# Side-chain replacements in a minibinder against a peptidase S53 activation domain-containing protein

The target came from a peptidase S53 activation domain-containing protein of unclassified Theionarchaea.

Target sequence: MKKFEEISAEVILKSQSGRSLADTDVITAENIDEFMPTAETISEAKRHLQELGFTVVQSGVTLTIMGKLERFKEVFKVEMTLEKDEQTGNVAVHSEGESVIPDSLKNVVENVVFLGPPELF

Starting minibinder, 79 residues: GKRYRVRLDRRLVRVEDDRLTLDDEDVILIDDDGREMRLRDAGGFINRWRILPDGSVELVFLFKDDDGRLQAAHAIVRR

Predicted complex (target, then binder):
Amino acid sequence: MKKFEEISAEVILKSQSGRSLADTDVITAENIDEFMPTAETISEAKRHLQELGFTVVQSGVTLTIMGKLERFKEVFKVEMTLEKDEQTGNVAVHSEGESVIPDSLKNVVENVVFLGPPELF
Amino acid sequence: GKRYRVRLDRRLVRVEDDRLTLDDEDVILIDDDGREMRLRDAGGFINRWRILPDGSVELVFLFKDDDGRLQAAHAIVRR
């Protein structure tokens, strides 16, 4: 149970083009570059997220971050719970409401999408 | 909001020469009501993947729910 207190999230950064992953119906190899942030945007977002107490795990079209559930709730002002299926042992993240992007991130972050622990195959 | 699980056949996840082979039609999203939808049909894609130190493949999928909001699913596939 305590090992499930950390969750991850995908941080959607503002793109160089101004286009948003949220507004695009289909992502392809041919249009993915439209959603790429600049190197400066990535560096700034990473720095602020680390200052807010998150671990930056991987960068790409999005930033992948990890941290404690309570930290995500405090920073992004979102209601979140973890629910464990006692029969399978799988844990899922349930969130409610719109996340609020703190002022320190508003210039570089468009949205945050939360993940529970990975499902194993 | 709804929660999503993912179903896939690990035998269809292949990595050769640093390239992932996994068809987004073979990735199934399952909501809290048990409704199934292919990743492709949810406007989704494989956002990232990497090889973990133990040789497993970590995958993150992004897609849209019924309300058009971005959601994510997370999987580790043993090879």
């Amino acid at each position: 149970m305590k090992k499930f207190e950390e969750i991850s999230a995908e941080v959607i950064l503002k793109s160089q083009s101004g286009r948003s992953l949220a507004d695009t119906d289909v992502i392809t190899a041919e249009n993915i570059d439209e959603f790429m942030p600049t190197a400066e945007t990535i560096s700034e977002a990473k720095r602020h997220l680390q200052e807010l107490g998150f671990t930056v795990v991987q960068s790409g079209v999005t930033l992948t971050i990890m941290g404690k559930l309570e930290r995500f709730k405090e920073v992004f002002k979102v209601e979140m719970t973890l629910e464990k299926d006692e029969q399978t042992g799988n844990v899922a993240v349930h969130s409610e409401g719109e996340s609020v992007i703190p002022d320190s991130l508003k210039n570089v972050v468009e949205n945050v999408v939360f993940l529970g622990p990975p499902e194993l195959f | 909001g709804k929660r999503y699980r993912v179903r896939l056949d690990r035998r269809l996840v292949r990595v050769e020469d640093d390239r992932l082979t996994l068809d987004d039609e073979d990735v199934i999203l399952i909501d809290d009501d048990g409704r199934e939808m292919r990743l492709r049909d949810a406007g989704g894609f494989i956002n990232r993947w990497r090889i973990l130190p133990d040789g497993s493949v970590e995958l993150v999928f992004l897609f849209k729910d019924d309300d058009g909001r971005l959601q994510a699913a997370h999987a580790i596939v043993r090879r």

Gains, losses and ties in binding were all assessed by computation, and the structures were likewise modelled rather than measured.

In the starting complex, binder strand 8 and the following loop paired with target residues E119 and F121 through backbone hydrogen bonds. Binder strands 6 and 7 faced a polar target patch formed by E10, Q58, T62 and T64. Binder F45, K64 and L70 met the target segment from L21 to I27, while binder R3 formed a salt bridge with target E83. Each mutant was made from and compared with the template, meaning the best design up to that point.

## 1. R7L/L8Y/K64F/R69Y

Predicted affinity decreased with R7L/L8Y/K64F/R69Y. In the template, binder K64 hydrogen-bonded to the backbone of target A22 and T24, R69 formed a salt bridge with target E98, and L8 rested on target F121, which R7 only grazed. Phenylalanine cannot donate those hydrogen bonds and tyrosine lacks arginine's charge, which may explain the loss. However, the mutant could not be placed reliably on the target, and no single replacement could be blamed.

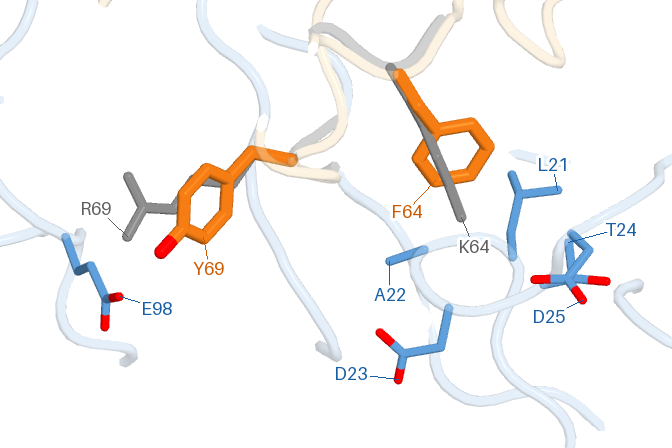
K64F and R69Y near target L21 to D25 and E98, with old side chains in gray, new ones in orange and target residues in blue. In every panel, a dashed line is a polar contact in that particular model; a bond that most other predictions lack is treated as absent in the text.

## 2. V6P/R48Q

V6P/R48Q gave a predicted gain and became the template. On binder strand 6, R48 had formed a salt bridge with target E10 and hydrogen bonds with Q58 and T64. Glutamine hydrogen-bonded to all three and added the side chain and backbone of target T62, suggesting that a shorter amide, both donor and acceptor, fitted this patch better. Binder W49 and R50 also engaged target Q58, although the R69 salt bridge was lost. On strand 1, proline kept valine's packing against target E119 but gave up the backbone hydrogen bond and the F121 contact. The contributions of the two replacements were not separated.

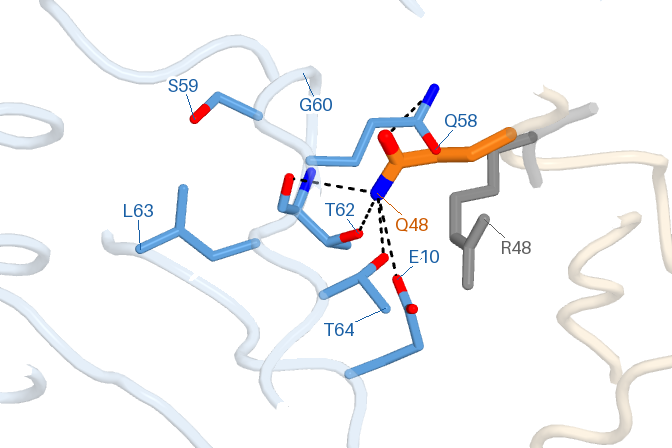
R48Q among target E10, Q58, T62 and T64.

## 3. R5T/I76V

R5T/I76V left predicted affinity about the same and was not carried forward. Threonine at binder position 5 lay against target E119 as arginine had. On strand 8, valine retained isoleucine's packing with target P118 and L120 and its backbone pairing with E119 and F121. The smaller β-branched side chain apparently sufficed.

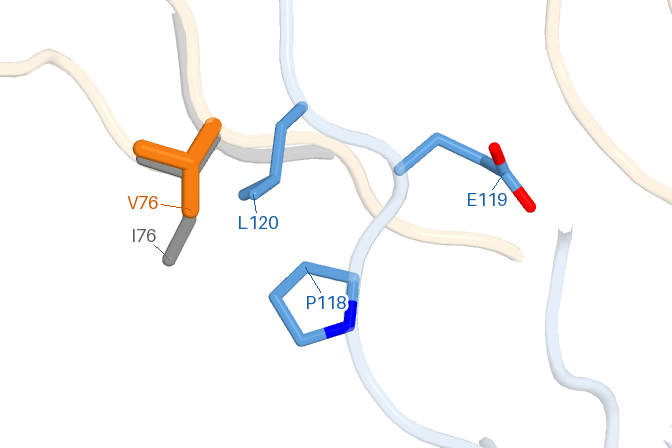
I76V beside target P118, E119 and L120.

## 4. K64R/G68A

Predicted binding was essentially unchanged by K64R/G68A, so the template stayed. On binder strand 7, arginine preserved lysine's hydrogen bonds to the backbone of target A22 and T24 and added one to L21. Binder G68 had only brushed target A22, and alanine made no lasting contact. The extra hydrogen bond brought no evident net benefit.

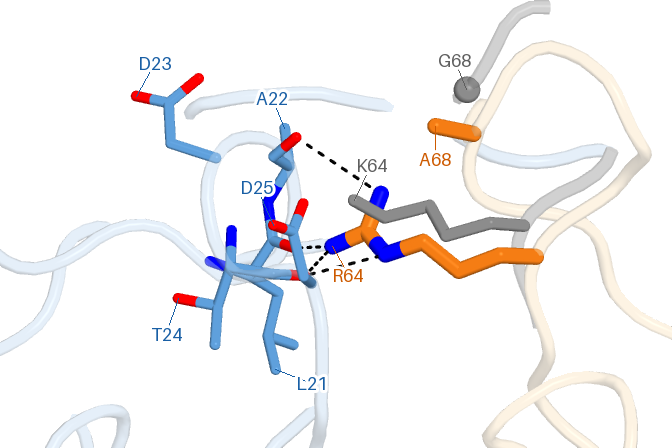
K64R and G68A alongside target L21 to D25.

## 5. F45I/V60I

F45I/V60I was predicted to boost binding, and both replacements were kept. On binder strand 6, F45 had packed against target I27 and I32, and isoleucine reached T28 as well. Nearby, binder G43 gained a backbone hydrogen bond with target I27, perhaps because the smaller side chain let the two loops approach. On strand 7, the larger residue at position 60 extended its contact from target E10 to T64. The salt bridge between binder R69 and target E98 also returned. Either replacement, or both, could have produced the gain.

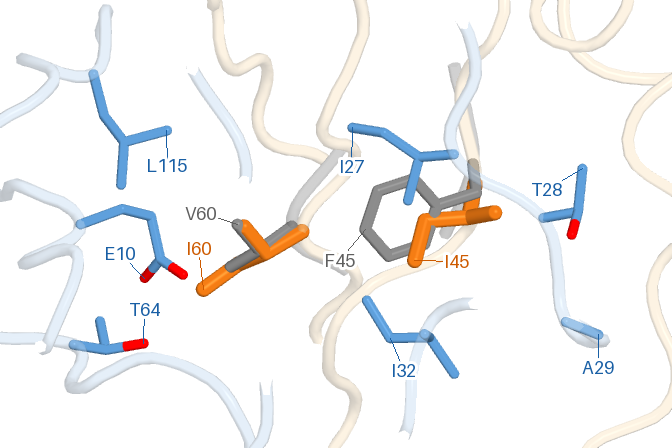
F45I and V60I with target E10, I27, T28, I32 and T64.

## 6. R5E/I60Y

A predicted loss followed R5E/I60Y. Glutamate at binder position 5 hydrogen-bonded to target N90 but put a negative charge close to target E119, where arginine had packed. Tyrosine at position 60 kept the contact with target T64 and lost that with E10. The hydrogen bonds from binder N47 to target E10 and from Q48 to target Q58 also disappeared, as did the R69 salt bridge. Charge repulsion and crowding by the ring were both plausible causes.

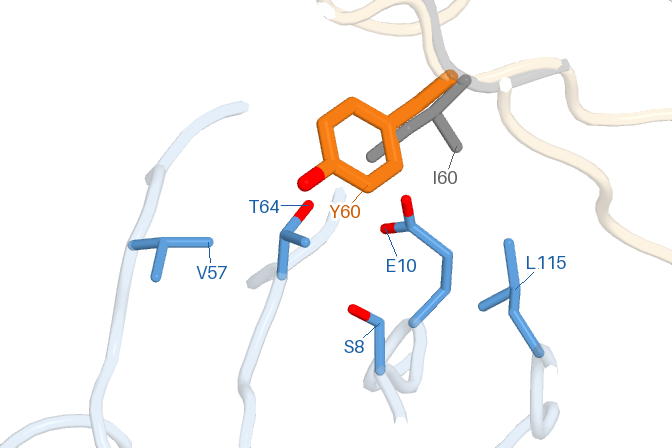
I60Y near target S8, E10, V57, T64 and L115.

## 7. G43N/N47R

G43N/N47R was predicted to diminish binding. Asparagine at binder loop position 43 touched target V26 but lacked glycine's backbone hydrogen bond with I27. On strand 6, N47 had bridged target E10 and T62. Arginine kept the T62 bond and lay against G60 and V61, without pairing with E10 despite their opposite charges. Each replacement thus removed a hydrogen bond, for which the new packing probably did not compensate.

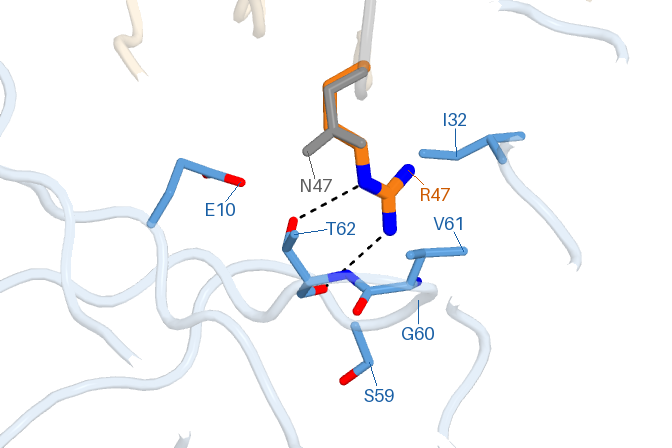
N47R beside target E10, G60, V61 and T62.

## 8. G1S/L8I/E58Q/H74Q

Predicted affinity increased with G1S/L8I/E58Q/H74Q, which became the template. On binder strand 8, Q74 retained histidine's contact with target P118 and backbone pairing with E119, while adding packing against L115 and a hydrogen bond to the G116 backbone. This was the most visible explanation, although no mutant isolated it. Binder positions 1 and 58 had no persistent target contact before or after, and I8 made less contact with target F121 than leucine had.

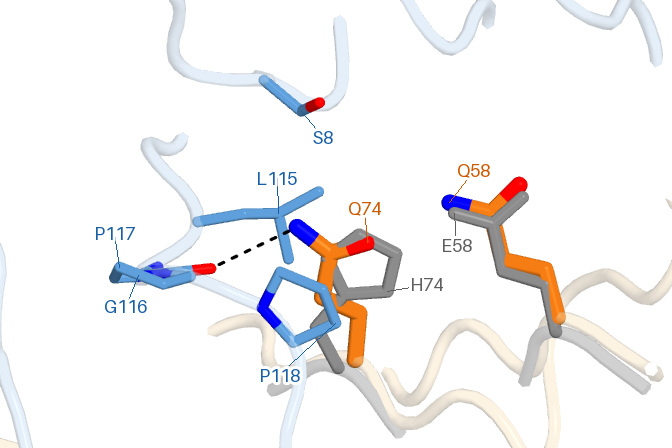
H74Q and E58Q with target S8 and L115 to P118.

## 9. N47P/I76V

N47P/I76V caused a large predicted loss. Proline at binder position 47 abolished the hydrogen bonds to target E10 and T62 and scarcely reached either residue. Lacking a backbone NH, it may also have disturbed strand 6. V76 preserved the contacts of isoleucine and had been tolerated in mutant 3, making proline the likelier cause.

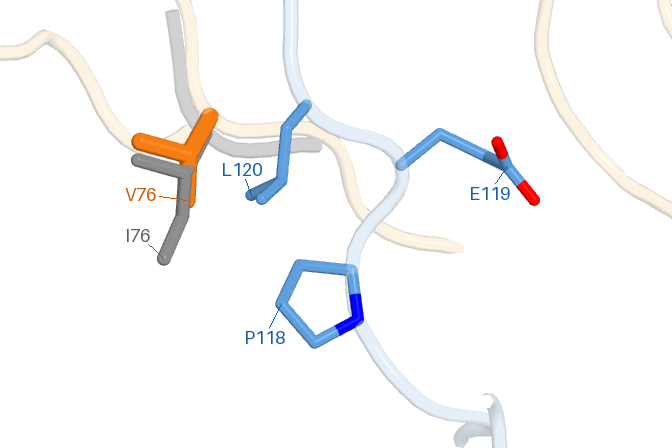
I76V next to target P118 to L120.

## 10. R3L/A72Q

With R3L/A72Q, predicted affinity decreased sharply. Leucine at binder loop position 3 packed against target A92, V93 and H94 but forfeited the salt bridge with E83. On strand 8, A72 had rested on target L115, whereas glutamine also pressed against E10 and V113. More contact did not help, possibly because the ion pair was gone or because a polar group now occupied a tight, largely hydrophobic space.

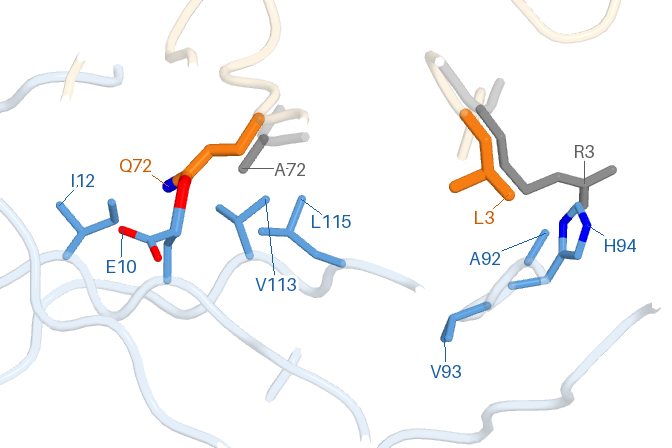
A72Q and R3L with target E10, A92 to H94, V113 and L115.

## 11. R10F/I76L

R10F/I76L lowered predicted affinity. Binder loop residue R10 had lain against target F121, but phenylalanine hardly reached it, so no useful aromatic pairing appeared. L76 made the same contacts with target P118 to F121 as isoleucine. Reduced coverage of F121 could account for the result, as could leucine's lower preference for strands.

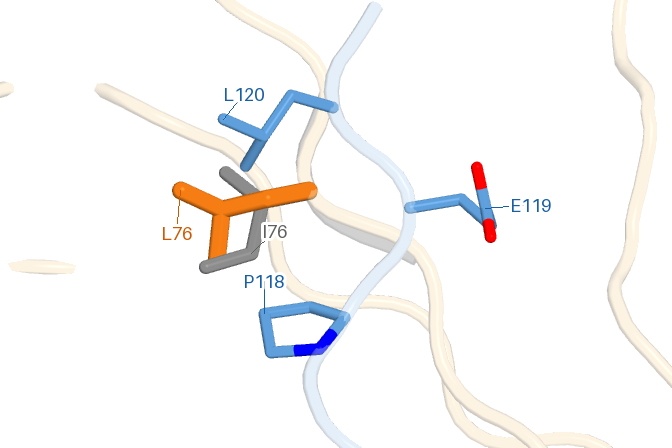
I76L against target P118, E119 and L120.

## 12. I76V/V77I

I76V/V77I produced neither a clear predicted gain nor a loss, and the template was retained. Binder V76 again kept its packing and backbone pairing, and I77 contacted target F121 as valine had. This end of strand 8 appeared to accept either β-branched residue.

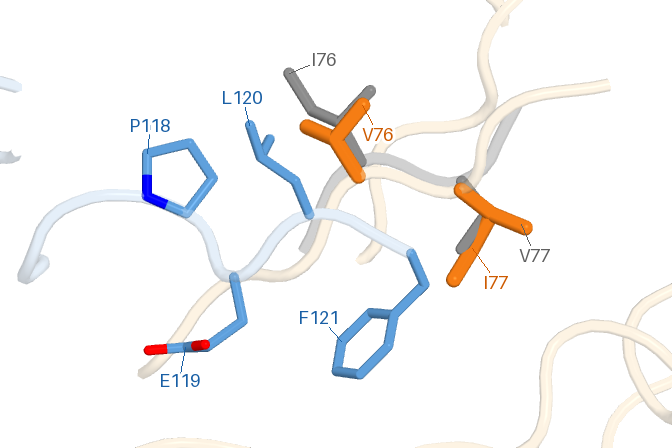
I76V and V77I along target P118 to F121.

## 13. R5H/L62Q

R5H/L62Q was predicted to diminish binding greatly. Both binder residues nevertheless gained hydrogen bonds, H5 to target E119 and Q62 to target E10. On strand 7, L62 had sat loosely among target E10, L21, I27 and T62. The contacts alone did not explain the loss, though leucine may have filled a partly nonpolar space where desolvating an amide was costly.

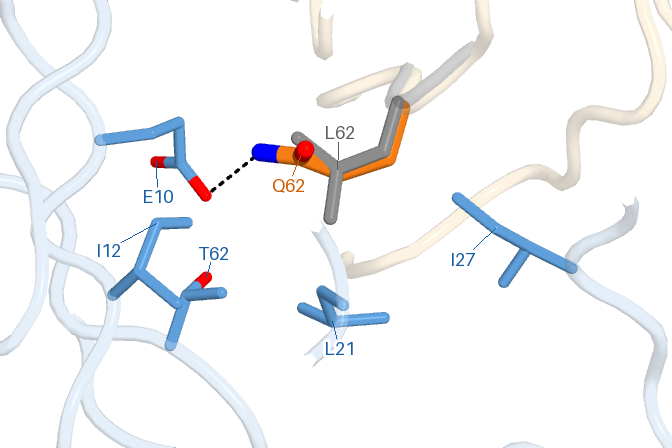
L62Q amid target E10, I12, L21, I27 and T62.

## 14. S1H/Q48Y

A large predicted loss accompanied S1H/Q48Y. Binder position 1 made no stable target contact with either side chain, which pointed to position 48. Tyrosine still touched target Q58 but lost glutamine's hydrogen bonds to T62 and T64. Neighbouring binder W49 and R50 also lost their hold on target Q58, and R50 on V57, suggesting that the ring displaced this part of strand 6.

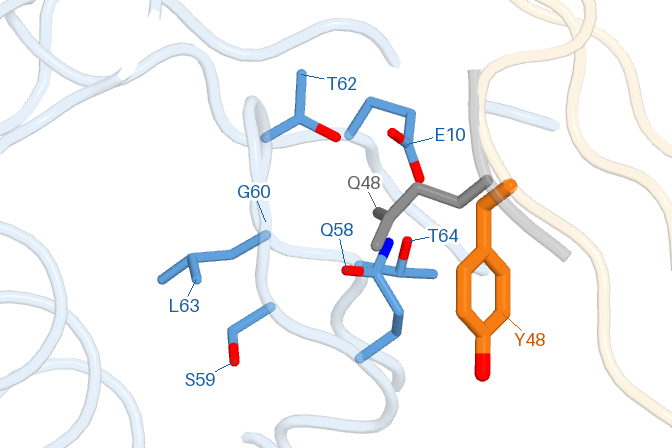
Q48Y facing target E10, Q58, T62 and T64.

## 15. G44A/I45F/K64R/A75V

Predicted affinity decreased steeply with G44A/I45F/K64R/A75V. Restoring phenylalanine at binder position 45 removed the contact with target T28, while A44, like glycine, only skimmed I27. Binder R64 kept the hydrogen bonds to the target backbone but no longer packed against T24. V75 stayed on target F121, whereas binder R10 lost that contact. The reversal at position 45 was a plausible contributor in light of mutant 5, but was not isolated.

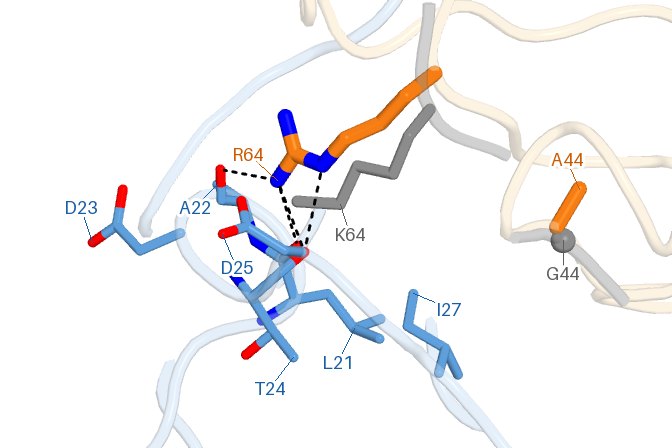
K64R and G44A near target L21 to D25 and I27.

## 16. K64R/A75V

K64R/A75V alone also gave a predicted loss, though a smaller one than in mutant 15. Binder R64 again lost its packing against target T24, and V75 contacted target F121 while binder V77 ceased to. Because K64R had been tolerated in an earlier template, extra bulk at position 75 was the likelier cause. The comparison with mutant 15 implied that G44A/I45F had done additional harm.

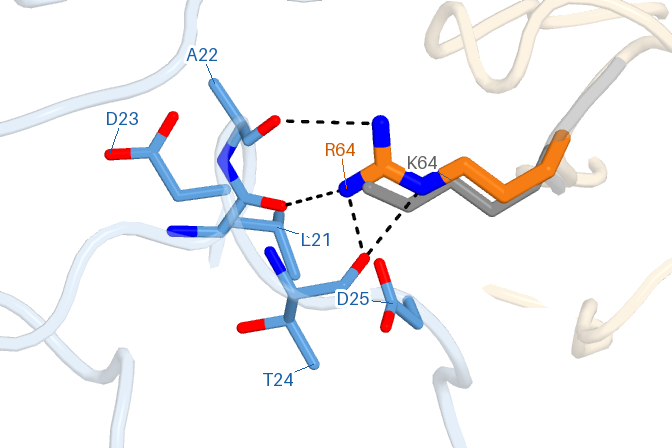
K64R beside target L21, A22 and T24.

## Final design and preferences of the target

Mutant 8 was the best design overall, carrying G1S/V6P/L8I/F45I/R48Q/E58Q/V60I/H74Q. Its predicted binding was far better than that of the starting design, and its interface was modelled with confidence.

Final sequence: SKRYRPRIDRRLVRVEDDRLTLDDEDVILIDDDGREMRLRDAGGIINQWRILPDGSVQLIFLFKDDDGRLQAAQAIVRR

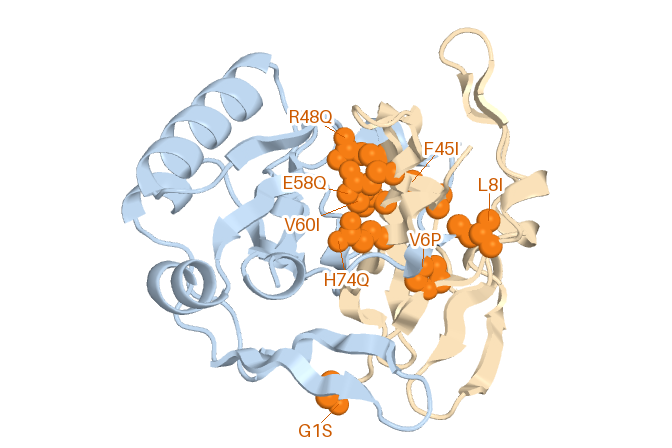
The final complex, with the target in pale blue, the binder in pale orange and side chains that differ from the start as orange spheres.

The predictions favored a binder whose positions 74, 76 and 78 paired with the backbone of target E119 and F121. Along that strand they preferred alanine at 72 and 75 and glutamine at 74, and accepted isoleucine or valine at 76 and 77. Against target E10, T62 and T64, they favored the amides of binder N47 and Q48, with aliphatic I60 and L62 alongside. Target L21 to I32 was best matched by binder G43, I45 and a cationic hydrogen-bond donor at 64, while binder R3 paired with target E83 and R10 covered F121.

With the caveat that replacements were always tested in groups, the predictions disfavored proline or arginine at binder position 47, aromatic rings at 45, 48, 60 and 64, glutamine at 62 or 72, and a negative charge beside target E119.